# Side-chain requirements of a minibinder against a Methylocystaceae immunity-domain protein

The target was an Immunity MXAN-0049 protein domain-containing protein from Methylocystaceae, possibly a single domain of it. Its binding site combined exposed strand edges and hydrophobic side chains with basic residues on nearby loops and a helix.

Target sequence: MGIDYQGRVRCFQLANGESLQNDGNGLVAMPAWPDGYGQLPRHPWRFPDYLETPRLLFDKKRGRPARDLEAQDGFWYVSRAMKELLERVEPDACEFRKCDTVWVSGEPGPEYWLCSVTRLLYGWDVIDFEASRGLTQQATPNGLPRYDSVFVTDVRFTAELANFPHLFRVIGLGGHVFCDQFMKDACRAADLKGIVFGKMAD

Starting 75-residue minibinder: SGLYLMFASFRQPLSDELIIEVEEVSDDSATIRVYRKKGDKEELILEKTVKEGERKEIEARVEKTGELFRDALEL

In silico complex, binder last:
Amino acid sequence: MGIDYQGRVRCFQLANGESLQNDGNGLVAMPAWPDGYGQLPRHPWRFPDYLETPRLLFDKKRGRPARDLEAQDGFWYVSRAMKELLERVEPDACEFRKCDTVWVSGEPGPEYWLCSVTRLLYGWDVIDFEASRGLTQQATPNGLPRYDSVFVTDVRFTAELANFPHLFRVIGLGGHVFCDQFMKDACRAADLKGIVFGKMAD
Amino acid sequence: SGLYLMFASFRQPLSDELIIEVEEVSDDSATIRVYRKKGDKEELILEKTVKEGERKEIEARVEKTGELFRDALEL
């Protein structure tokens, strides 16, 4: 039996991604992603200055209703409820860009923001390399290490967890976002939809 | 020690022939689905609901069906 994949795809799309920045490649304008050469961008994981407001086009025939958290390459789409929770639990951990949202009928759509997690820890400061099974460290041309994991949930951190932010990325570990129990519990108490948590190894 | 990888439910290609989907279904579980593309249609070939600590089992099962897990899941 085939699954109707329209029912599993969110009902909106970013309609003007090719117009948001002046690169011409048709890619959605990603936050400044740390590259594989070991040099950090000036403002890692922050959005570029867009040429126009991101526009989301909603169409019920396209797919399922949008959830409080939806994925994109390198960033999230978040509902107002999700945005407010993130701001309450970990202020200043995220950068947001409000979208213009519209149904194909022309009626105003639900409110959504682009969201990038910009609270950063640094892998060379926080990773317990010897305790992290399956973790390899790659040298890069510009000197900062990149860490490759078989399962990212097997990474172990050396710092006292009580001092970690509630929400963060780790430079050197790709684009993964980590959170603590407090953030997870807050999301569950608010009944936010669309969020998957993978428990890190003890 | 209560840290978590946090990500959105998602759907993405694993290869030219396979699509993976990960969907939250309860507080501590997610459903992983793998589809094989057949033209414009998709055939479900794997569906398993796993607890937060069982992701490795699903990745191993996808590997057994001859598919590689793409780096695109790391973000």

All structures were computed, and the effect of each swap was inferred from those predictions rather than measured. Each variant was built on, and compared with, the best design so far, termed the incumbent.

## 1. A to R at position 8

In silico, swapping A to R at position 8 sharply lowered predicted affinity. The loop alanine had nestled against target L69, E70 and A71, whereas the variant could not be placed reliably. Crowding was a plausible cause, although no new contacts were available to confirm it.

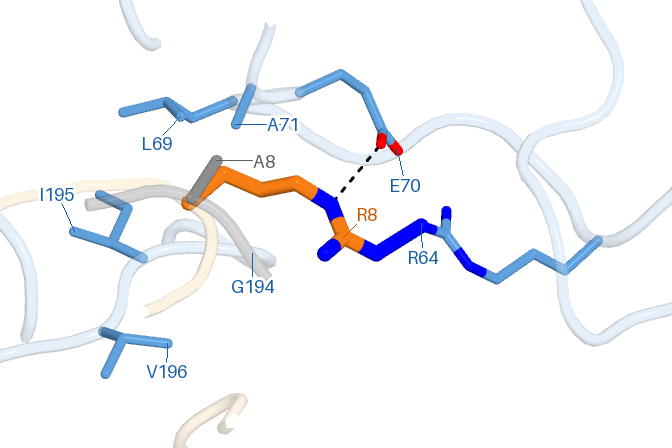
A to R at position 8, with the old side chain gray, the new one orange, and target residues including L69, E70 and A71 blue. Throughout, dashed lines are the polar contacts of just the one model drawn; the text follows the consensus of the predictions, so the two can differ.

## 2. E to I at position 52

The variant with E to I at position 52 was predicted to perform worse than the incumbent. This loop residue traded a salt bridge with target K184 for contact with target G198. The binder shifted and its D28 also lost K184, suggesting that the nonpolar contact could not replace the charge pairing.

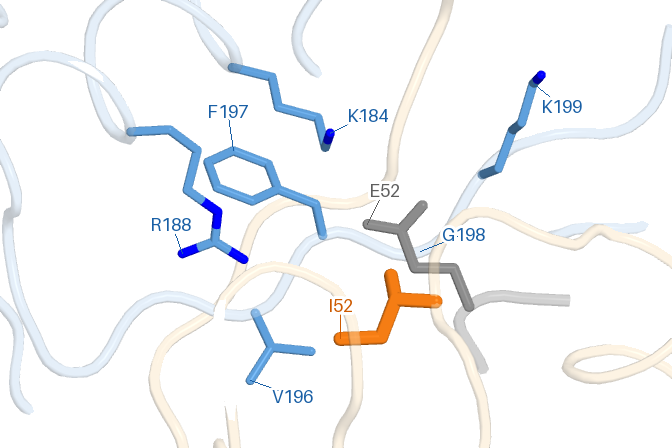
E to I at position 52, near target K184 and G198.

## 3. E to W at position 21

Swapping E to W at position 21 made modelled binding weaker. The third-strand glutamate had only grazed target R8, while tryptophan lay against it. The binder moved, gaining contacts with target F151 and T153 but losing those from its E24 to target I195 and its D28 to target K184, apparently a poor exchange.

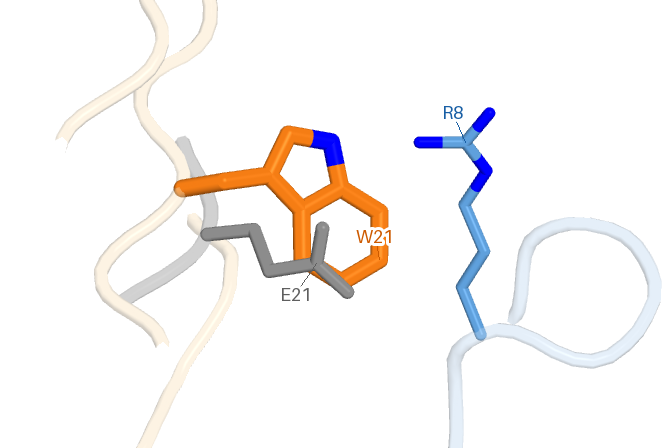
E to W at position 21, beside target R8.

## 4. M to T at position 6

With M to T at position 6, the predicted grip was looser than before. The first-strand methionine had reached target W76, C179, I195 and F197. In a shifted pose, threonine kept the backbone bond to target V177 and hydrogen-bonded to the C179 backbone, but lost W76 and I195. It was probably too short and polar for this hydrophobic patch.

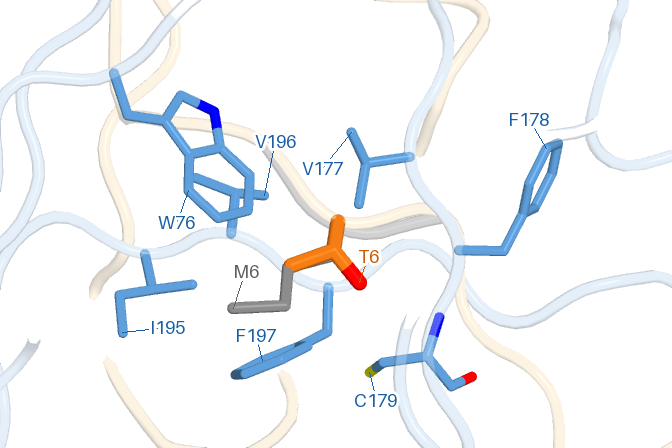
M to T at position 6, among target W76, C179, I195 and F197.

## 5. F to Y at position 7

As modelled, the variant with F to Y at position 7 probably bound less strongly. Both rings rested on target V196 and kept the backbone bond to it, so local contacts did not explain the result. Changes elsewhere included loss of the salt bridge between binder E23 and target R67.

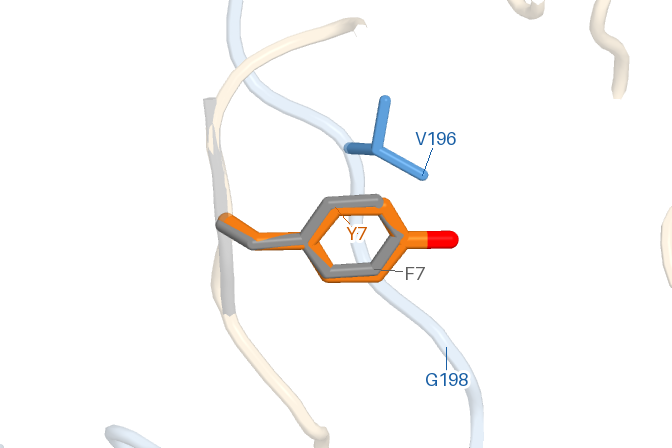
F to Y at position 7, with target V196 and G198.

## 6. A to W at position 8

The swap of A to W at position 8 seemed to hurt predicted binding badly. Alanine's fit against target L69, E70 and A71 gave way to a complex with no dependable arrangement. As with arginine, the loop presumably lacked room for a large side chain.

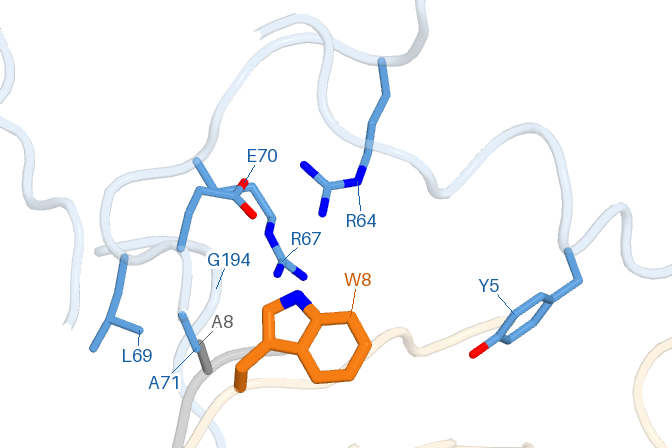
A to W at position 8, near target R67, L69, E70 and A71.

## 7. E to R at position 23

In silico, swapping E to R at position 23 lowered expected affinity. The third-strand glutamate had formed a salt bridge with target R67, whereas arginine merely brushed target V196. Reversing the charge removed a pairing that appeared to secure this side of the interface.

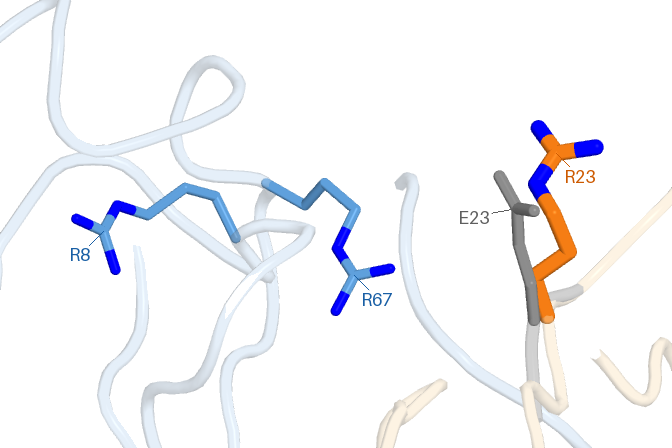
E to R at position 23, with target R8 and R67.

## 8. E to G at position 23

Against the target, the variant with E to G at position 23 was computed to fare worse than the incumbent. Glycine could not pair with target R67, the pose shifted, and binder D27 lost packing and a backbone hydrogen bond with target R188. Since removing and reversing the charge both cost something, the acid itself probably mattered.

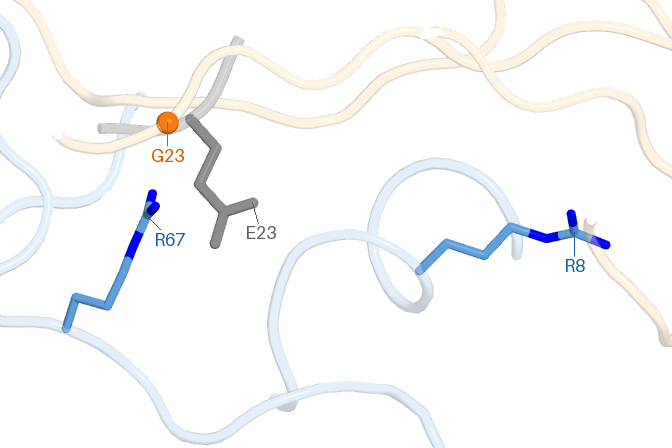
E to G at position 23, with target R8 and R67.

## 9. F to L at position 7

Swapping F to L at position 7 weakened predicted binding. Leucine preserved the packing and backbone bond with target V196, but binder E23 lost its salt bridge to target R67, and binder E24 its hydrogen bonds to target G194 and I195. Together with the tyrosine result, this suggested that phenylalanine helped position other binder residues.

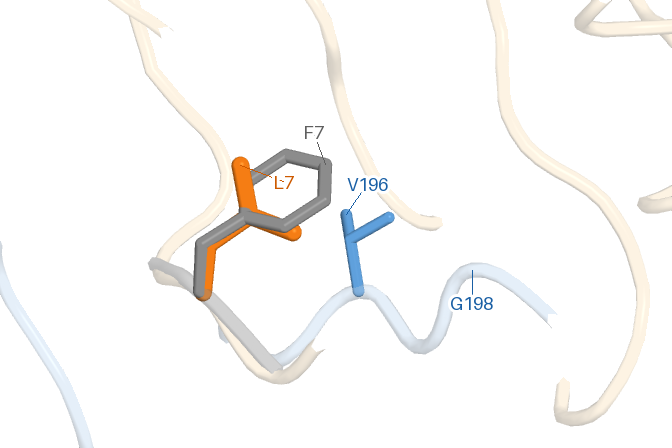
F to L at position 7, with target V196 and G198.

## 10. L to S at position 5

With L to S at position 5, the modelled grip was about as tight as before, and the incumbent was retained. Serine gave up leucine's packing against target V152, T153, H176 and F178 but kept the backbone bond to target G198. In this pose, the main chain apparently mattered more than the side chain.

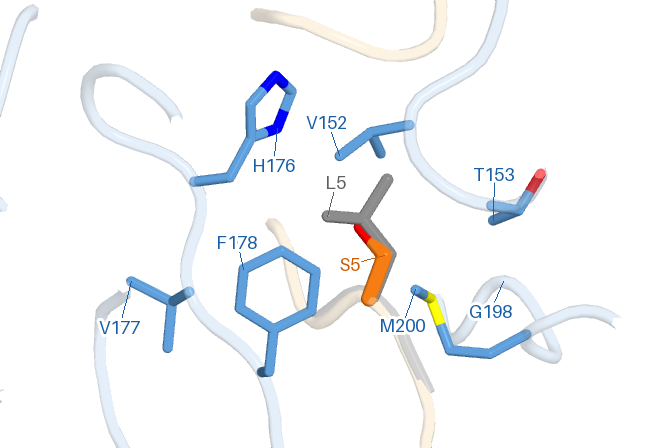
L to S at position 5, among target V152, T153, H176 and F178.

## 11. Y to G at position 4

The variant with Y to G at position 4 was predicted to bind less strongly. Tyrosine had spanned target D180, Q181, K184 and F197 through K199, hydrogen-bonding to Q181. Glycine retained only the backbone bond to target C179, and binder L3 lost its hold on target M200. Lost packing and a more flexible strand could both have contributed.

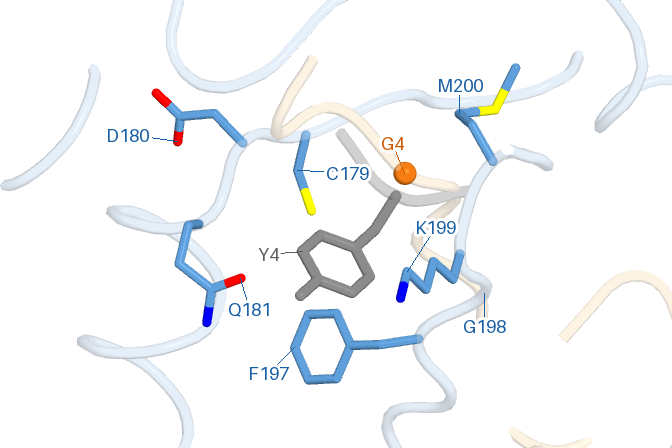
Y to G at position 4, with target C179, Q181, F197 and K199.

## 12. G to L at position 2

The swap of G to L at position 2 seemed to do essentially nothing to predicted binding and was not kept. This loop position held its backbone bond to target Q181, while the added side chain found no partner. The starting design remained the incumbent.

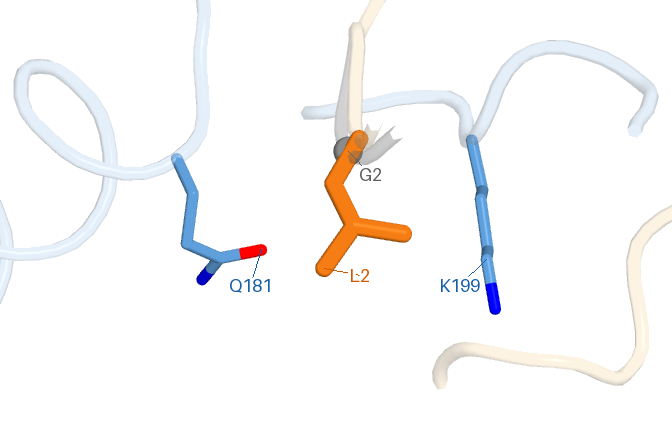
G to L at position 2, near target Q181 and K199.

## 13. L to V at position 44

In silico, swapping L to V at position 44 greatly raised predicted affinity, and the variant became the incumbent. The fifth-strand leucine had scarcely reached target I3, and valine made no consistent target contact. Elsewhere, binder R55 and A72 replaced E59 against target F151, and binder E24 replaced S9 in packing against target G194. Valine's preference for strands may have adjusted the fold, but the contacts did not establish a cause.

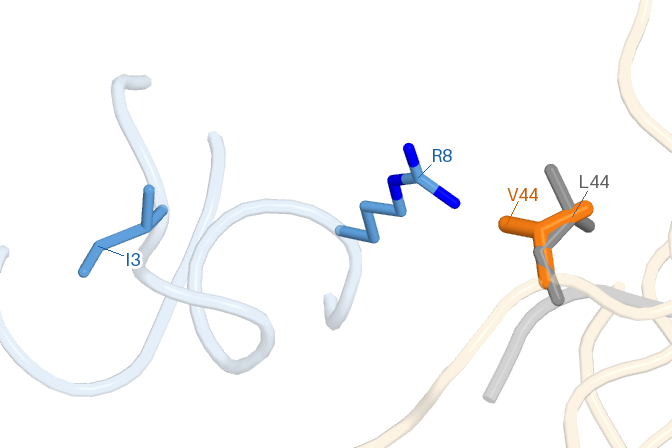
L to V at position 44, with target I3 and R8.

## 14. T to F at position 49

The variant adding T to F at position 49 was predicted to perform far worse than the new incumbent. Neither residue at this fifth-strand position engaged the target steadily. The pose nevertheless shifted, costing the hydrogen bond from binder S1 to target M200 and the salt bridge from binder E23 to target R67. The bulky ring may have disturbed the binder's own sheet.

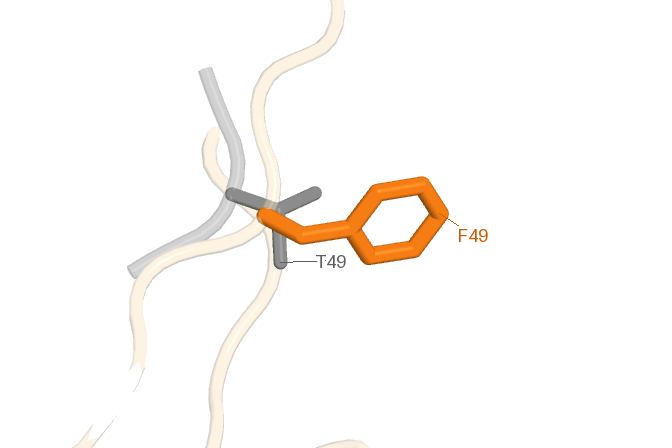
T to F at position 49, with no target residue close enough to draw.

## 15. V to D at position 62

Swapping V to D at position 62 made computed binding much stronger, and D62 joined V44 in the incumbent. This sixth-strand position had no lasting target contact before or after. However, binder L5 and F7 now met target F151, and binder F10 met target V150, while binder S9 lost hydrogen bonds to target R67 and G194. The benefit was probably indirect, through a rearrangement that covered more hydrophobic surface.

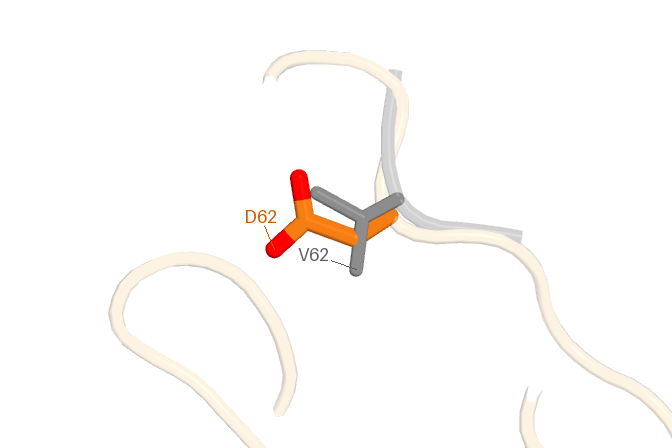
V to D at position 62, with the old binder laid onto the new pose and no target residue near enough to draw.

## 16. A to W at position 8

With A to W at position 8, now in the binder carrying V44 and D62, the predicted grip was far looser than before. Tryptophan could be placed this time, touching target A71 and W76, but it abandoned target L69 and E70, and binder F7 lost target F151. Accommodating the ring appeared to compromise neighboring packing.

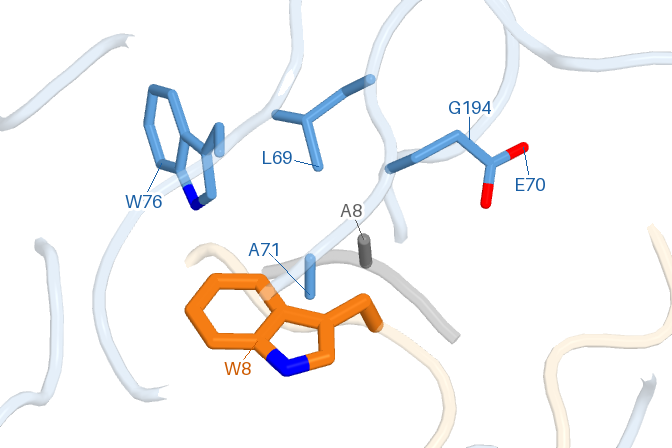
A to W at position 8, with target L69, E70, A71 and W76.

## 17. A to K at position 8

As modelled, the variant with A to K at position 8 probably bound less strongly. Lysine kept alanine's packing partners, adding a salt bridge to target E70 and a hydrogen bond to the target L69 backbone. It also brought positive charge near target R64 and R67, while binder L5, F7 and F10 lost packing in the target's V150–F151 region. Repulsion and bulk likely outweighed the new bonds.

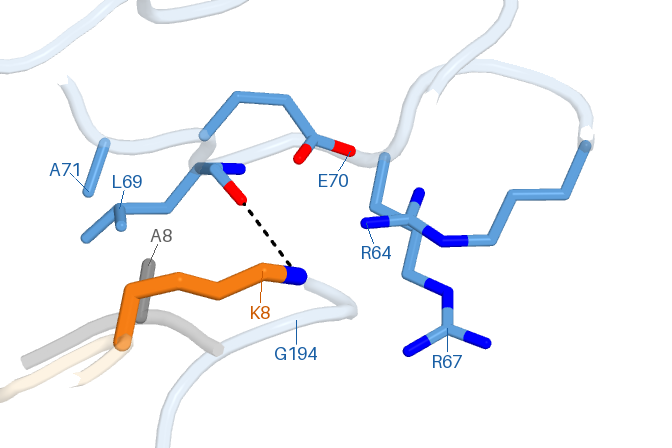
A to K at position 8, among target R64, R67, L69 and E70.

## The final design and what the target favored

The best design combined L to V at position 44 with V to D at position 62 and was predicted to bind far better than the start, with a confidently modelled interface.

Final sequence: SGLYLMFASFRQPLSDELIIEVEEVSDDSATIRVYRKKGDKEEVILEKTVKEGERKEIEARDEKTGELFRDALEL

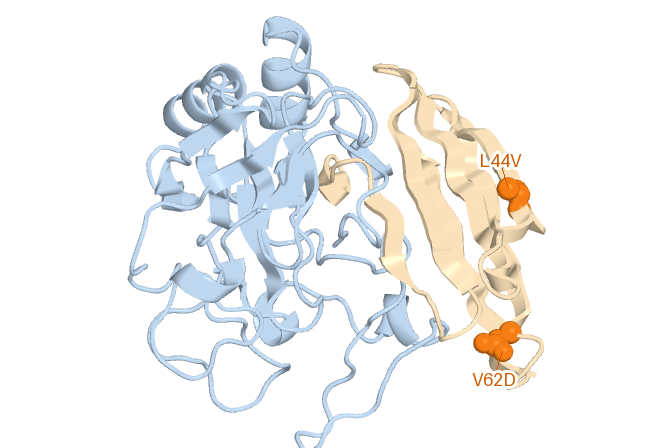
The final complex, with the target pale blue, the binder pale orange, and binder V44 and D62 as orange spheres.

The predictions favored a binder whose first strand paired through its backbone with two target segments, V177–Q181 and V196–M200. Along that strand, they favored tyrosine at position 4, a long hydrophobic methionine at 6 and phenylalanine at 7, followed by a small alanine at 8. Binder L3 also packed extensively but was never varied. Positions 2 and 5 each tolerated a swap in the starting design.

Around this core, acidic binder residues suited the target's basic ones: E52 paired with target K184, and E23 with target R67, a role held by binder E24 in the final design. That design also gathered its L5, F7 and F10 around target F151. Both gains came from residues without steady target contact, valine at 44 and aspartate at 62, suggesting that the binder's fold influenced how well its interface fitted.

The predictions argued against large or basic residues at position 8, bulky aromatics at 21 or 49, shortening the side chains at 4 or 6, replacing the phenylalanine at 7, and removing the acids that faced target R67 and K184.